# Mutating a nanobody against a DUF493 protein

The target was a DUF493 domain-containing protein from Spirochaetota.

Target sequence: MASDKPFGDAAIEFPVAFELRIIYTLASGATLEEDAMRILLASHAQPSRPMALPAPGVKYGRLSIPVTFNDSESMHAAYAALGALPCVKAVM

Starting nanobody: QVQLQESGGGLVQAGGSLRLSCAASGTISNVNSTGWYRQAPGKERELVASILKSGSTLYADSVKGRFTISRDNAKNTVYLQMNSLKPEDTAVYYCAVIDVIYVGGPPIYFYWGQGTQVTVSS

The predicted pose of the binder on its target:
């Protein structure tokens, strides 16, 4: 269990359920919701219905996806693939 | 650091009810979700229920319709109402608070309680 990383990757227990959030450019994000769901399902995650979160202005959107991940490798792969989408500014 | 205190466990007859509480103390800066896990003797720990920051809830199939997770933000406390208890629900129940801190990847941090015993007699 012990880890020397400063951000506490010790004690991570899978499966884990949480809200994954994506910050993205609205102008190029017309398919983001569909692309994110495809990536999460391909990673064998268990996503639920995405929810658009309130965002000020007209440039960026915020998408929240409740998700369960079954293991660390799948979770990290999903984050990398989501972050590679052209419209995505951050995956949190 | 965050400390979690579970309470409300005990011995109960089958068909009975218990309400577990998970009270958080200390500094919590970015709670994303709170989950209840349980571990029966000789078995792996399993996820029972989660309540997310948005208020969305998730339940294991074995407890759907019998257990309800809820949150009181003013008290920094998450509850698990367990109704229609069965001997198969006997386990140590653990509360976990999940903190997600983005640093170029999915840094998921769990803060765990010490557990509370639930024993359901037939």
């Amino acid at each position: 269990m012990a880890s020397d990383k400063p951000f506490g990757d010790a004690a991570i227990e899978f499966p884990v359920a949480f809200e994954l959030r994506i910050i993205y450019t609205l102008a190029s994000g017309a398919t983001l919701e569909e692309d994110a769901m495809r990536i999460l399902l391909a990673s064998h995650a268990q996503p639920s219905r995405p929810m658009a979160l309130p965002a000020p202005g007209v440039k960026y959107g915020r998408l929240s996806i409740p998700v369960t991940f079954n293991d660390s490798e799948s979770m990290h792969a999903a984050y990398a693939a989501l972050g590679a989408l052209p419209c995505v500014k951050a995956v949190m | 650091q965050v400390q979690l205190q579970e309470s409300g466990g005990g011995l109960v007859q089958a068909g009975g009810s218990l309400r577990l509480s998970c009270a958080a103390s200390g500094t919590i800066s970015n709670v994303n979700s709170t989950g209840w896990y349980r571990q029966a003797p000789g078995k792996e720990r399993e996820l029972v229920a989660s309540i997310l920051k948005s208020g969305s809830t998730l339940y294991a199939d074995s407890v759907k319709g019998r257990f309800t997770i809820s949150r009181d933000n003013a008290k920094n406390t998450v509850y698990l109402q367990m109704n229609s208890l069965k001997p198969e629900d006997t386990a140590v129940y653990y509360c976990a608070v999940i903190d997600v801190i983005y640093v170029g990847g999915p840094p998921i941090y769990f803060y765990w309680g010490q557990g509370t015993q639930v024993t359901v007699s037939s």

The site centred on a target strand running from Val16 to Glu19, with loop residues such as Phe7 and Ile12 and helix residues Met75 and Tyr79 nearby. Numbering runs sequentially along each chain and follows no antibody scheme.

All structures and binding outcomes here were computed predictions, and none was measured in an experiment. Each mutant was made from, and compared with, the template, meaning the best design so far. The first template was the starting nanobody, which could not be placed reliably on the target.

## Ser50Asn and Leu52Gln

Neither CDR2 residue had dependable contacts to begin with. Replacing both with amides made no appreciable difference by the score, and the template was kept. The binding mode remained uncertain.

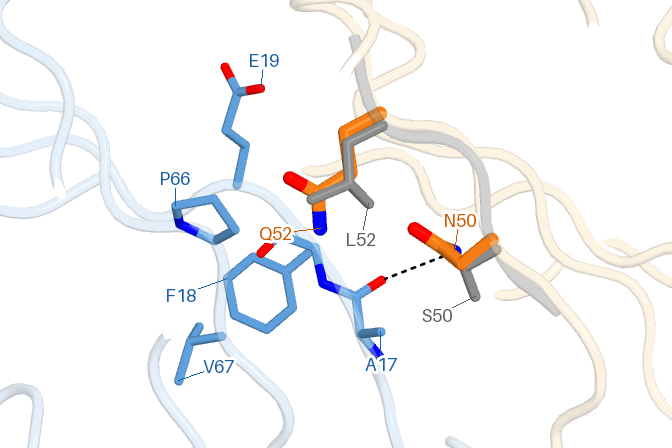
Ser50Asn and Leu52Gln near target Ala17, Phe18 and Glu19, with old side chains gray, new ones orange and target residues blue. The close-ups each come from a single predicted structure, whose polar contacts are dashed; the description keeps to bonds found in a majority of the models.

## Ile98Thr and Phe110Ser

Two hydrophobic CDR3 residues without known partners became smaller and polar. The pair was expected to hurt. No trustworthy pose emerged to show why.

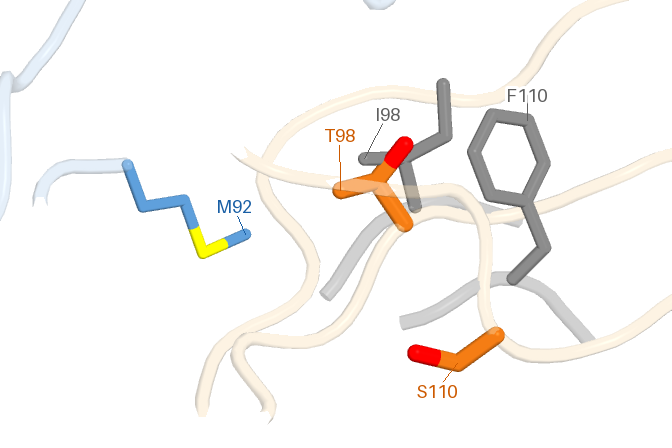
Ile98Thr and Phe110Ser with target Met92, the old binder superimposed on the new pose.

## Ser33Ile and Leu52Ser

This mutant added bulk in CDR1 and removed it in CDR2, at positions with no established contacts. It was inferior by the score. Its placement was also unresolved, leaving the cause open.

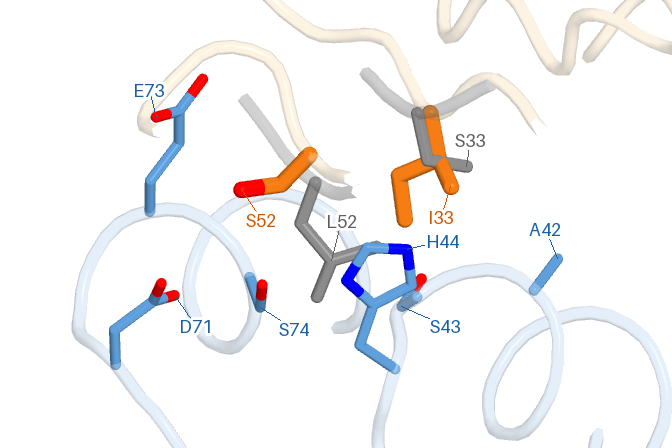
Ser33Ile and Leu52Ser with target His44, Asp71 and Glu73, the old binder overlaid on the new pose.

## Ser56Met and Tyr109Ala

Ser56 in CDR2 was lengthened and Tyr109 in CDR3 lost its ring, neither having a defined partner. The mutations were expected to hurt, and again there was no reliable interface to interpret.

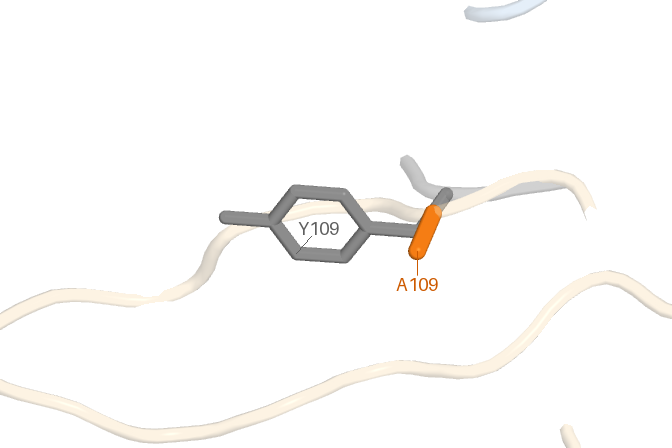
Tyr109Ala, with the old binder overlaid on the new pose and no target residue near enough to draw.

## Leu52Phe and Pro107Ile

CDR2 received an aromatic ring and CDR3 traded a proline for isoleucine, both at positions without settled contacts. The mutant was far superior by the score and became the template.

The nanobody now adopted a defined pose. Its Phe52 lay against target Ala17, Phe18, Glu19 and Pro66, while Ile107 met target Phe7 and Gly8. Hydrophobic packing at two separate patches may have anchored it, and removing proline may have let CDR3 change shape. This mutant alone could not divide the credit.

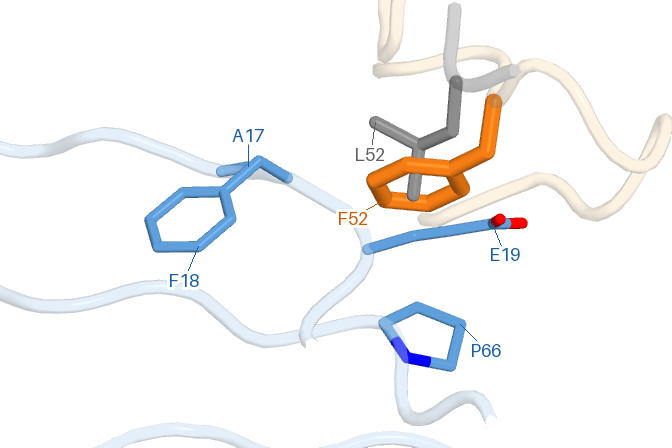
Leu52Phe beside target Ala17, Phe18, Glu19 and Pro66.

## Ser50Asn and Ile98Thr

In the new template, Ser50 grazed target Ala17 and Ile98 rested on target Val16. Changing both was expected to hurt greatly, and the pose became uncertain. Threonine may have weakened a hydrophobic contact, or asparagine may have crowded the strand.

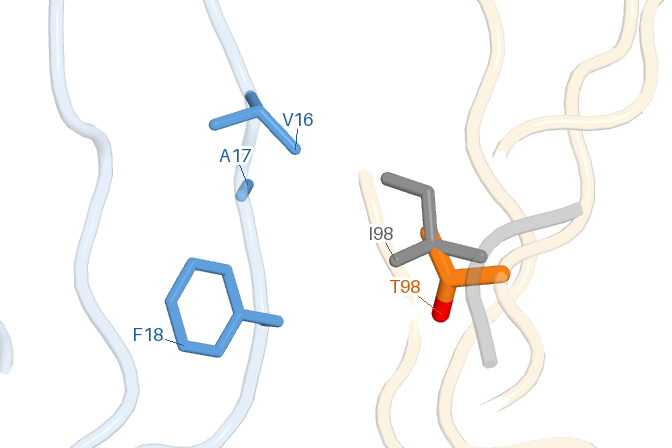
Ile98Thr near target Val16, Ala17 and Phe18, with the mutant superimposed on the template's pose.

## Ser33Leu and Ser56Phe

Ser33 hydrogen-bonded to the backbone of target Ala17, whereas Ser56 only brushed target Met51 and Pro66. With large hydrophobic residues at both positions, the mutant was far inferior by the score. It had no dependable pose. Leucine cannot make serine's side-chain hydrogen bond, a plausible cause, although Phe56 could also have contributed.

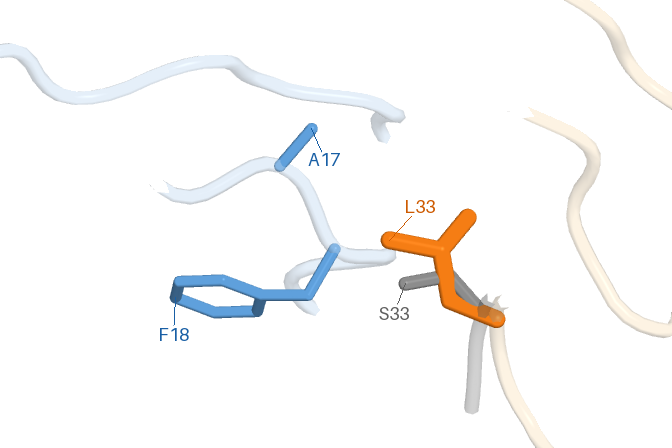
Ser33Leu near target Ala17 and Phe18, with the mutant overlaid on the template's pose.

## Asn32Tyr

Asn32 in CDR1 sat against target Phe18 and Glu19 and hydrogen-bonded to the latter's backbone. Tyrosine here was expected to hurt badly. This one mutation left the nanobody without a reliable placement, probably because a long aromatic side chain could not reproduce the compact amide's bonding geometry.

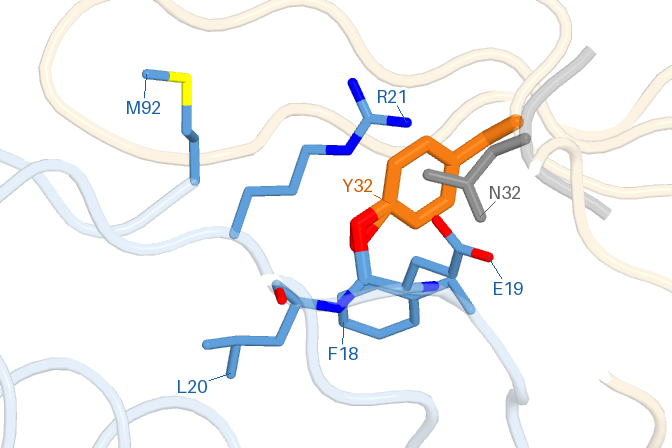
Asn32Tyr with target Phe18, Glu19, Arg21 and Met92.

## Phe52Leu and Ile107Gly

Phe52, which covered the central strand and target Pro66, reverted to leucine, and Ile107 lost the side chain that met target Phe7 and Gly8. The result was inferior by the score.

Leu52 kept target Phe18, Glu19 and Pro66 but lost Ala17. Gly107 scarcely reached target Phe7, although binder Phe110 gained target Ile12. Reduced packing was a likely cost. Still, this mutant held a pose while differing from the starting nanobody only at 107, suggesting that proline there had been an obstacle.

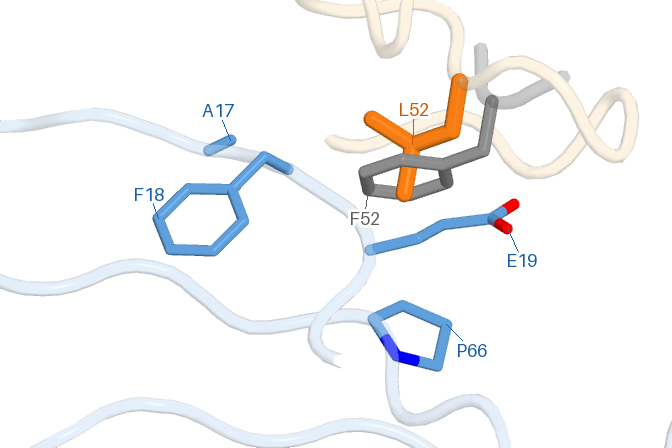
Phe52Leu beside target Ala17, Phe18, Glu19 and Pro66.

## Ser56Leu and Pro106Ile

Ser56 lay at the fringe of target Met51 and Pro66, and Pro106 in CDR3 nestled against target Phe7 and Tyr79. Together the replacements were expected to hurt severely. No clear pose remained. Pro106 may have held the loop in a useful shape, or position 56 may have lacked room for leucine.

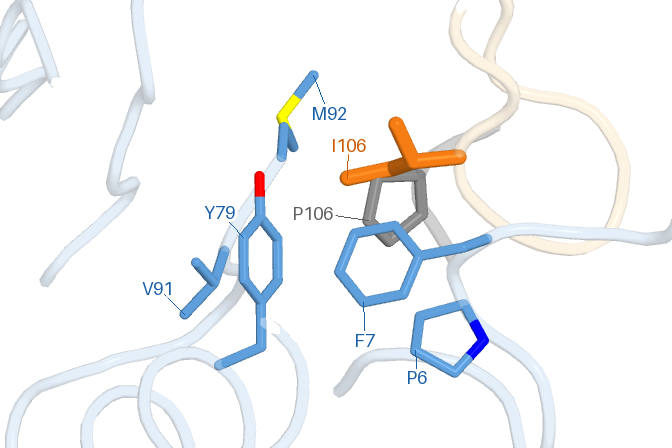
Pro106Ile with target Pro6, Phe7, Tyr79 and Met92.

## Asn32Lys and Ile107Trp

Lysine replaced the amide bonded to the target's Glu19 backbone, and tryptophan replaced the isoleucine on target Phe7 and Gly8. By the score, this mutant was inferior.

The pose moved, leaving Lys32 near target Arg21 and Trp107 in marginal contact with target Ile12. Binder Ser54 lost target Met51, and binder Ile108 exchanged target Phe7 for Val16. Repulsion between positive charges, the missing hydrogen bond and a poorly fitting ring could all have contributed.

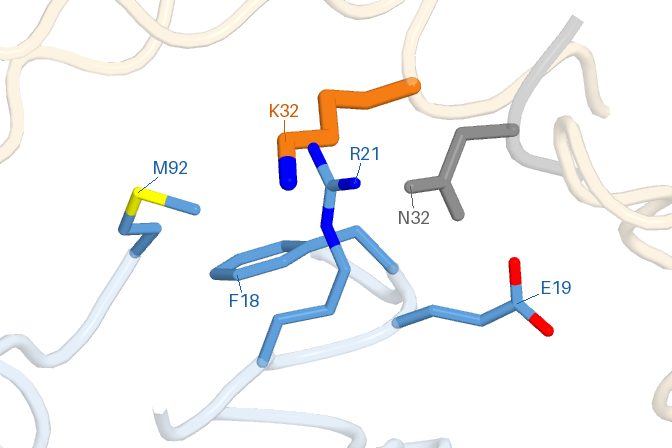
Asn32Lys with target Phe18, Glu19 and Arg21.

## Phe52Ile and Ser56Arg

Both mutations fell in CDR2, where Phe52 pressed on the central strand and Ser56 skimmed target Met51 and Pro66. They were expected to hurt greatly, and the binding mode became unclear. Isoleucine branches close to the backbone and may have fitted poorly, while arginine again put bulk at 56.

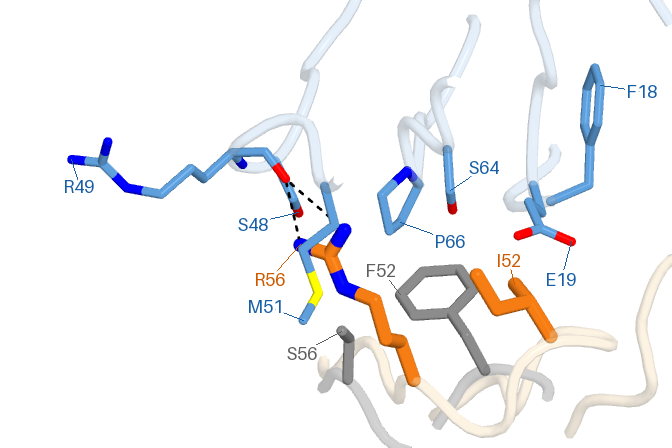
Phe52Ile and Ser56Arg with target Phe18, Glu19, Arg49, Met51 and Pro66.

## Tyr102Leu and Gly105Tyr

In CDR3, Tyr102 leaned on target Met92, and Gly105 had no consistent partner. The double mutant proved inferior by the score.

Leu102 retained target Met92 and Tyr105 reached target Pro6. In the framework, Tyr37 switched its hydrogen bond from the backbone of target Pro15 to that of Ala17, which binder Leu47 also now touched. These contacts did not readily explain the decline.

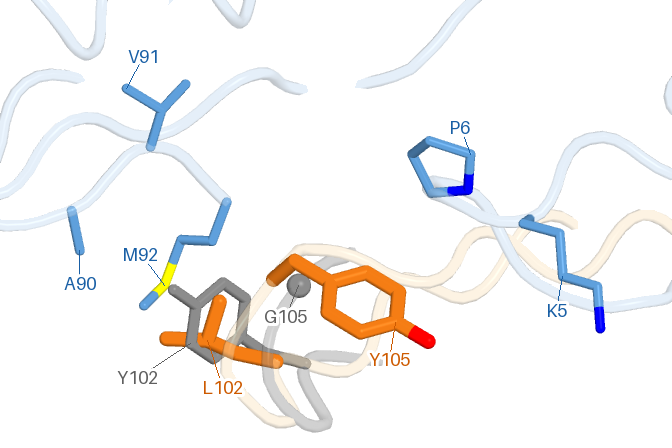
Tyr102Leu and Gly105Tyr with target Pro6, Val91 and Met92.

## Ser33Gly

This mutation removed the side chain that bonded to the target's Ala17 backbone. It was expected to hurt. Gly33 made no lasting contact, binder Ile107 lost target Gly8, and binder Trp112 lost target Glu13. Because glycine adds no bulk, the result pointed to a role for the hydroxyl itself, though extra flexibility may also have mattered.

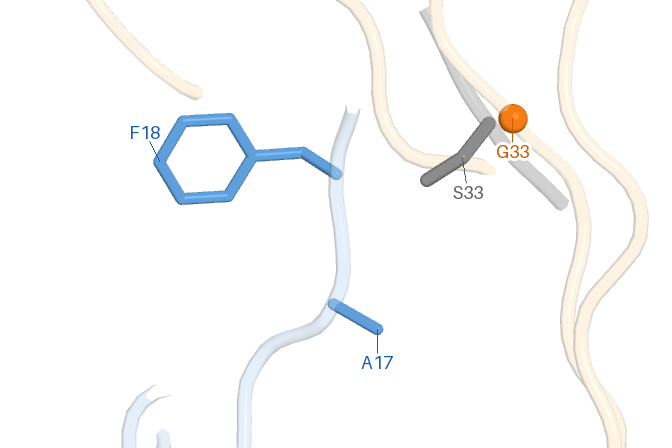
Ser33Gly beside target Ala17 and Phe18.

## Ile107Thr and Ile108Val

Ile107 contacted target Phe7 and Gly8, and Ile108 sat among target Phe7, Ile12, Phe18 and Met75. Shortening both gave a mutant that was inferior by the score.

In an altered pose, Thr107 had no stable partner and Val108 touched target Val16 and Met75. Binder Tyr102, Pro106 and Tyr109 gained target Tyr79, His76 and Ala10, respectively, while binder Ser54 lost target Met51. The gains apparently did not make up for the lost packing.

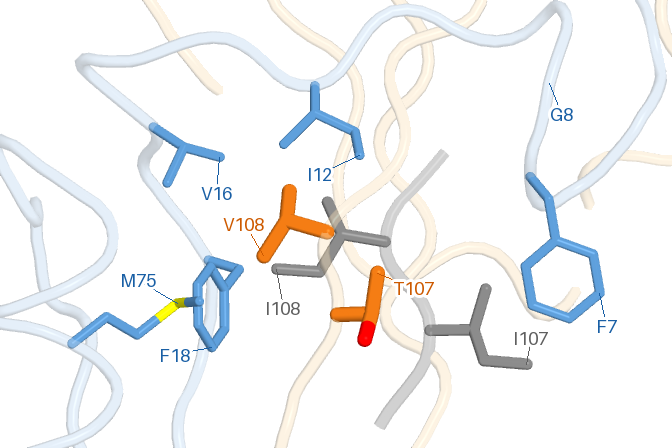
Ile107Thr and Ile108Val with target Phe7, Ile12, Val16, Phe18 and Met75.

## Ser33Lys

A long, charged side chain replaced the serine bonded to target Ala17. The mutation was expected to hurt badly, and no convincing pose survived. Since glycine had cost less, lysine probably added crowding or a buried charge to the loss of the hydrogen bond.

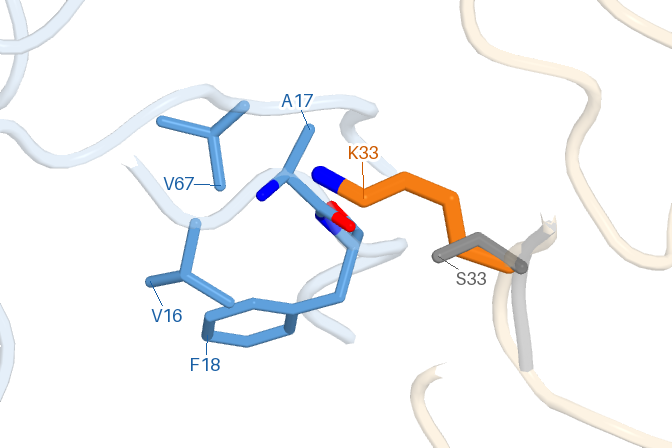
Ser33Lys near target Val16, Ala17 and Phe18, with the mutant superimposed on the template's pose.

## Phe52Leu and Ile108Val

Phe52 on the central strand and Ile108 in the cluster around target Phe18 and Met75 both became smaller but stayed hydrophobic. The mutant was about level by the score, so the template stayed.

Leu52 kept the same partners as phenylalanine, while Val108 retained only target Met75. As the pose shifted, binder Asn32 lost its contacts, but Tyr102 gained target Tyr79, and Pro106 met target Met75 and bonded through its backbone to target His76. These gains may have balanced the losses. Both mutations had fared worse when paired with changes at 107, which suggested that Ile107 mattered.

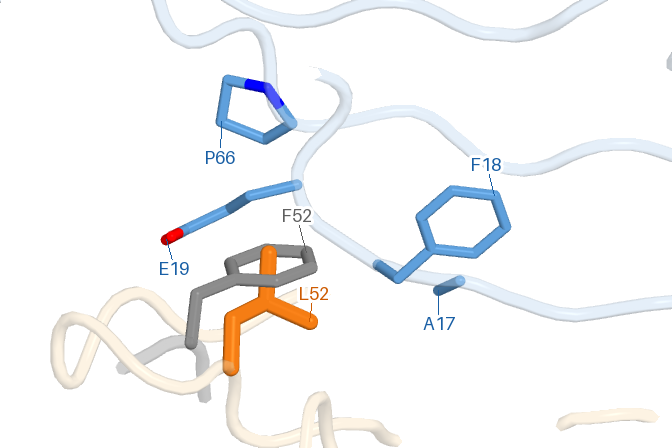
Phe52Leu with target Ala17, Phe18, Glu19 and Pro66.

## Ser33Gly and Ile107Phe

Ser33 again lost the hydroxyl bonded to target Ala17, while a ring replaced the isoleucine on target Phe7 and Gly8. This combination was far inferior by the score and could not be placed reliably. Ser33Gly alone had been milder, so Phe107 appeared to add harm, perhaps by fitting the target loop poorly.

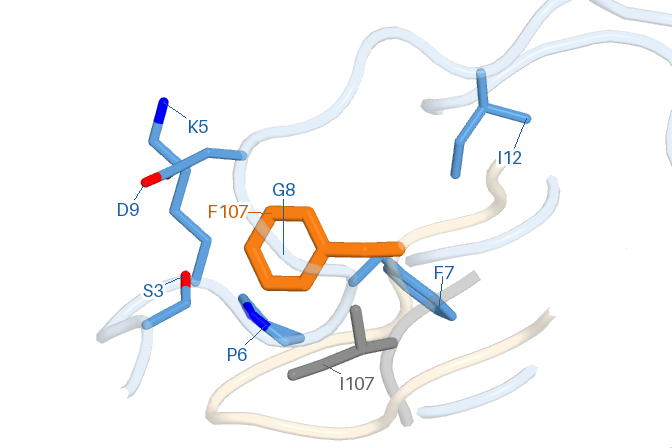
Ile107Phe near target Pro6, Phe7, Gly8 and Ile12, with the mutant overlaid on the template's pose.

## Leu58Thr

Leu58 in CDR2 made only glancing contact with target Ser48 and Thr68. Threonine here was expected to help greatly, and the mutant became the template.

Thr58 merely brushed target Ser48. Binder Leu47 gained target Pro15, while Ile107 lost target Gly8 and Ile108 lost target Phe7. A smaller, polar residue may have suited this hydroxyl-bearing rim, but the contacts did not account for so large a gain.

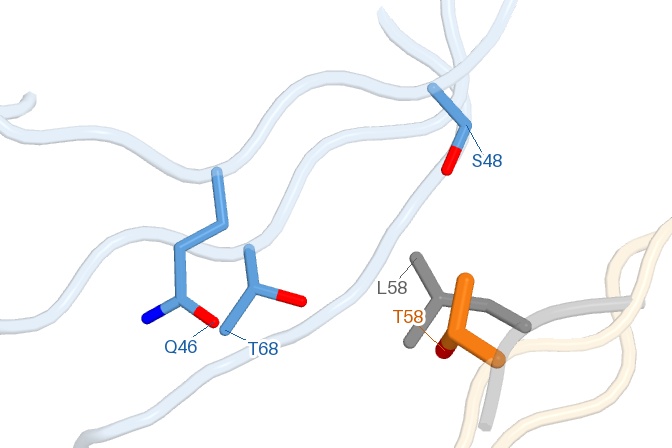
Leu58Thr with target Gln46, Ser48 and Thr68.

## The final design

The best design carried Leu52Phe, Leu58Thr and Pro107Ile. It was far superior to the starting nanobody by the score, and its interface was predicted with moderate confidence.

Final sequence: QVQLQESGGGLVQAGGSLRLSCAASGTISNVNSTGWYRQAPGKERELVASIFKSGSTTYADSVKGRFTISRDNAKNTVYLQMNSLKPEDTAVYYCAVIDVIYVGGPIIYFYWGQGTQVTVSS

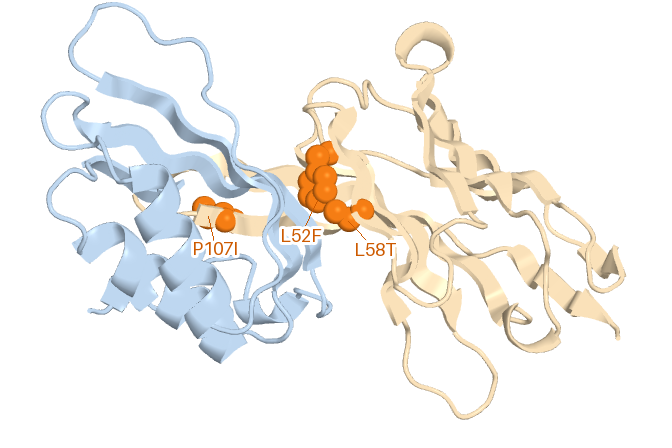
The final complex, with the target pale blue, the binder pale orange and side chains that differ from the start shown as orange spheres.

## What this target wants from a binder

The predictions favored compact polar residues that hydrogen-bonded to the central strand's backbone: Asn32 to target Glu19 and Ser33 to target Ala17. Binder Ser54 added bonds to target Glu19, and Tyr37 to the backbone of target Pro15.

Around these, they favored hydrophobic packing. Phe52 covered the strand and target Pro66, although leucine was tolerated in one combination. In CDR3, Ile98, Val100, Ile108 and Phe110 together covered target Ile12, Val16, Phe18 and Met75, while Tyr102 and Pro106 reached target Met92 and Tyr79. Isoleucine at 107 and threonine at 58 were preferred, even though neither was a main contact in the final model.

The predictions disfavored enlarging Asn32 and either enlarging or removing the Ser33 side chain. On weaker evidence from paired mutations, they also argued against positive charge at 32 near target Arg21, bulk at 56, polar residues at 98 and 110, replacing Pro106, and proline, glycine, threonine or aromatic rings at 107.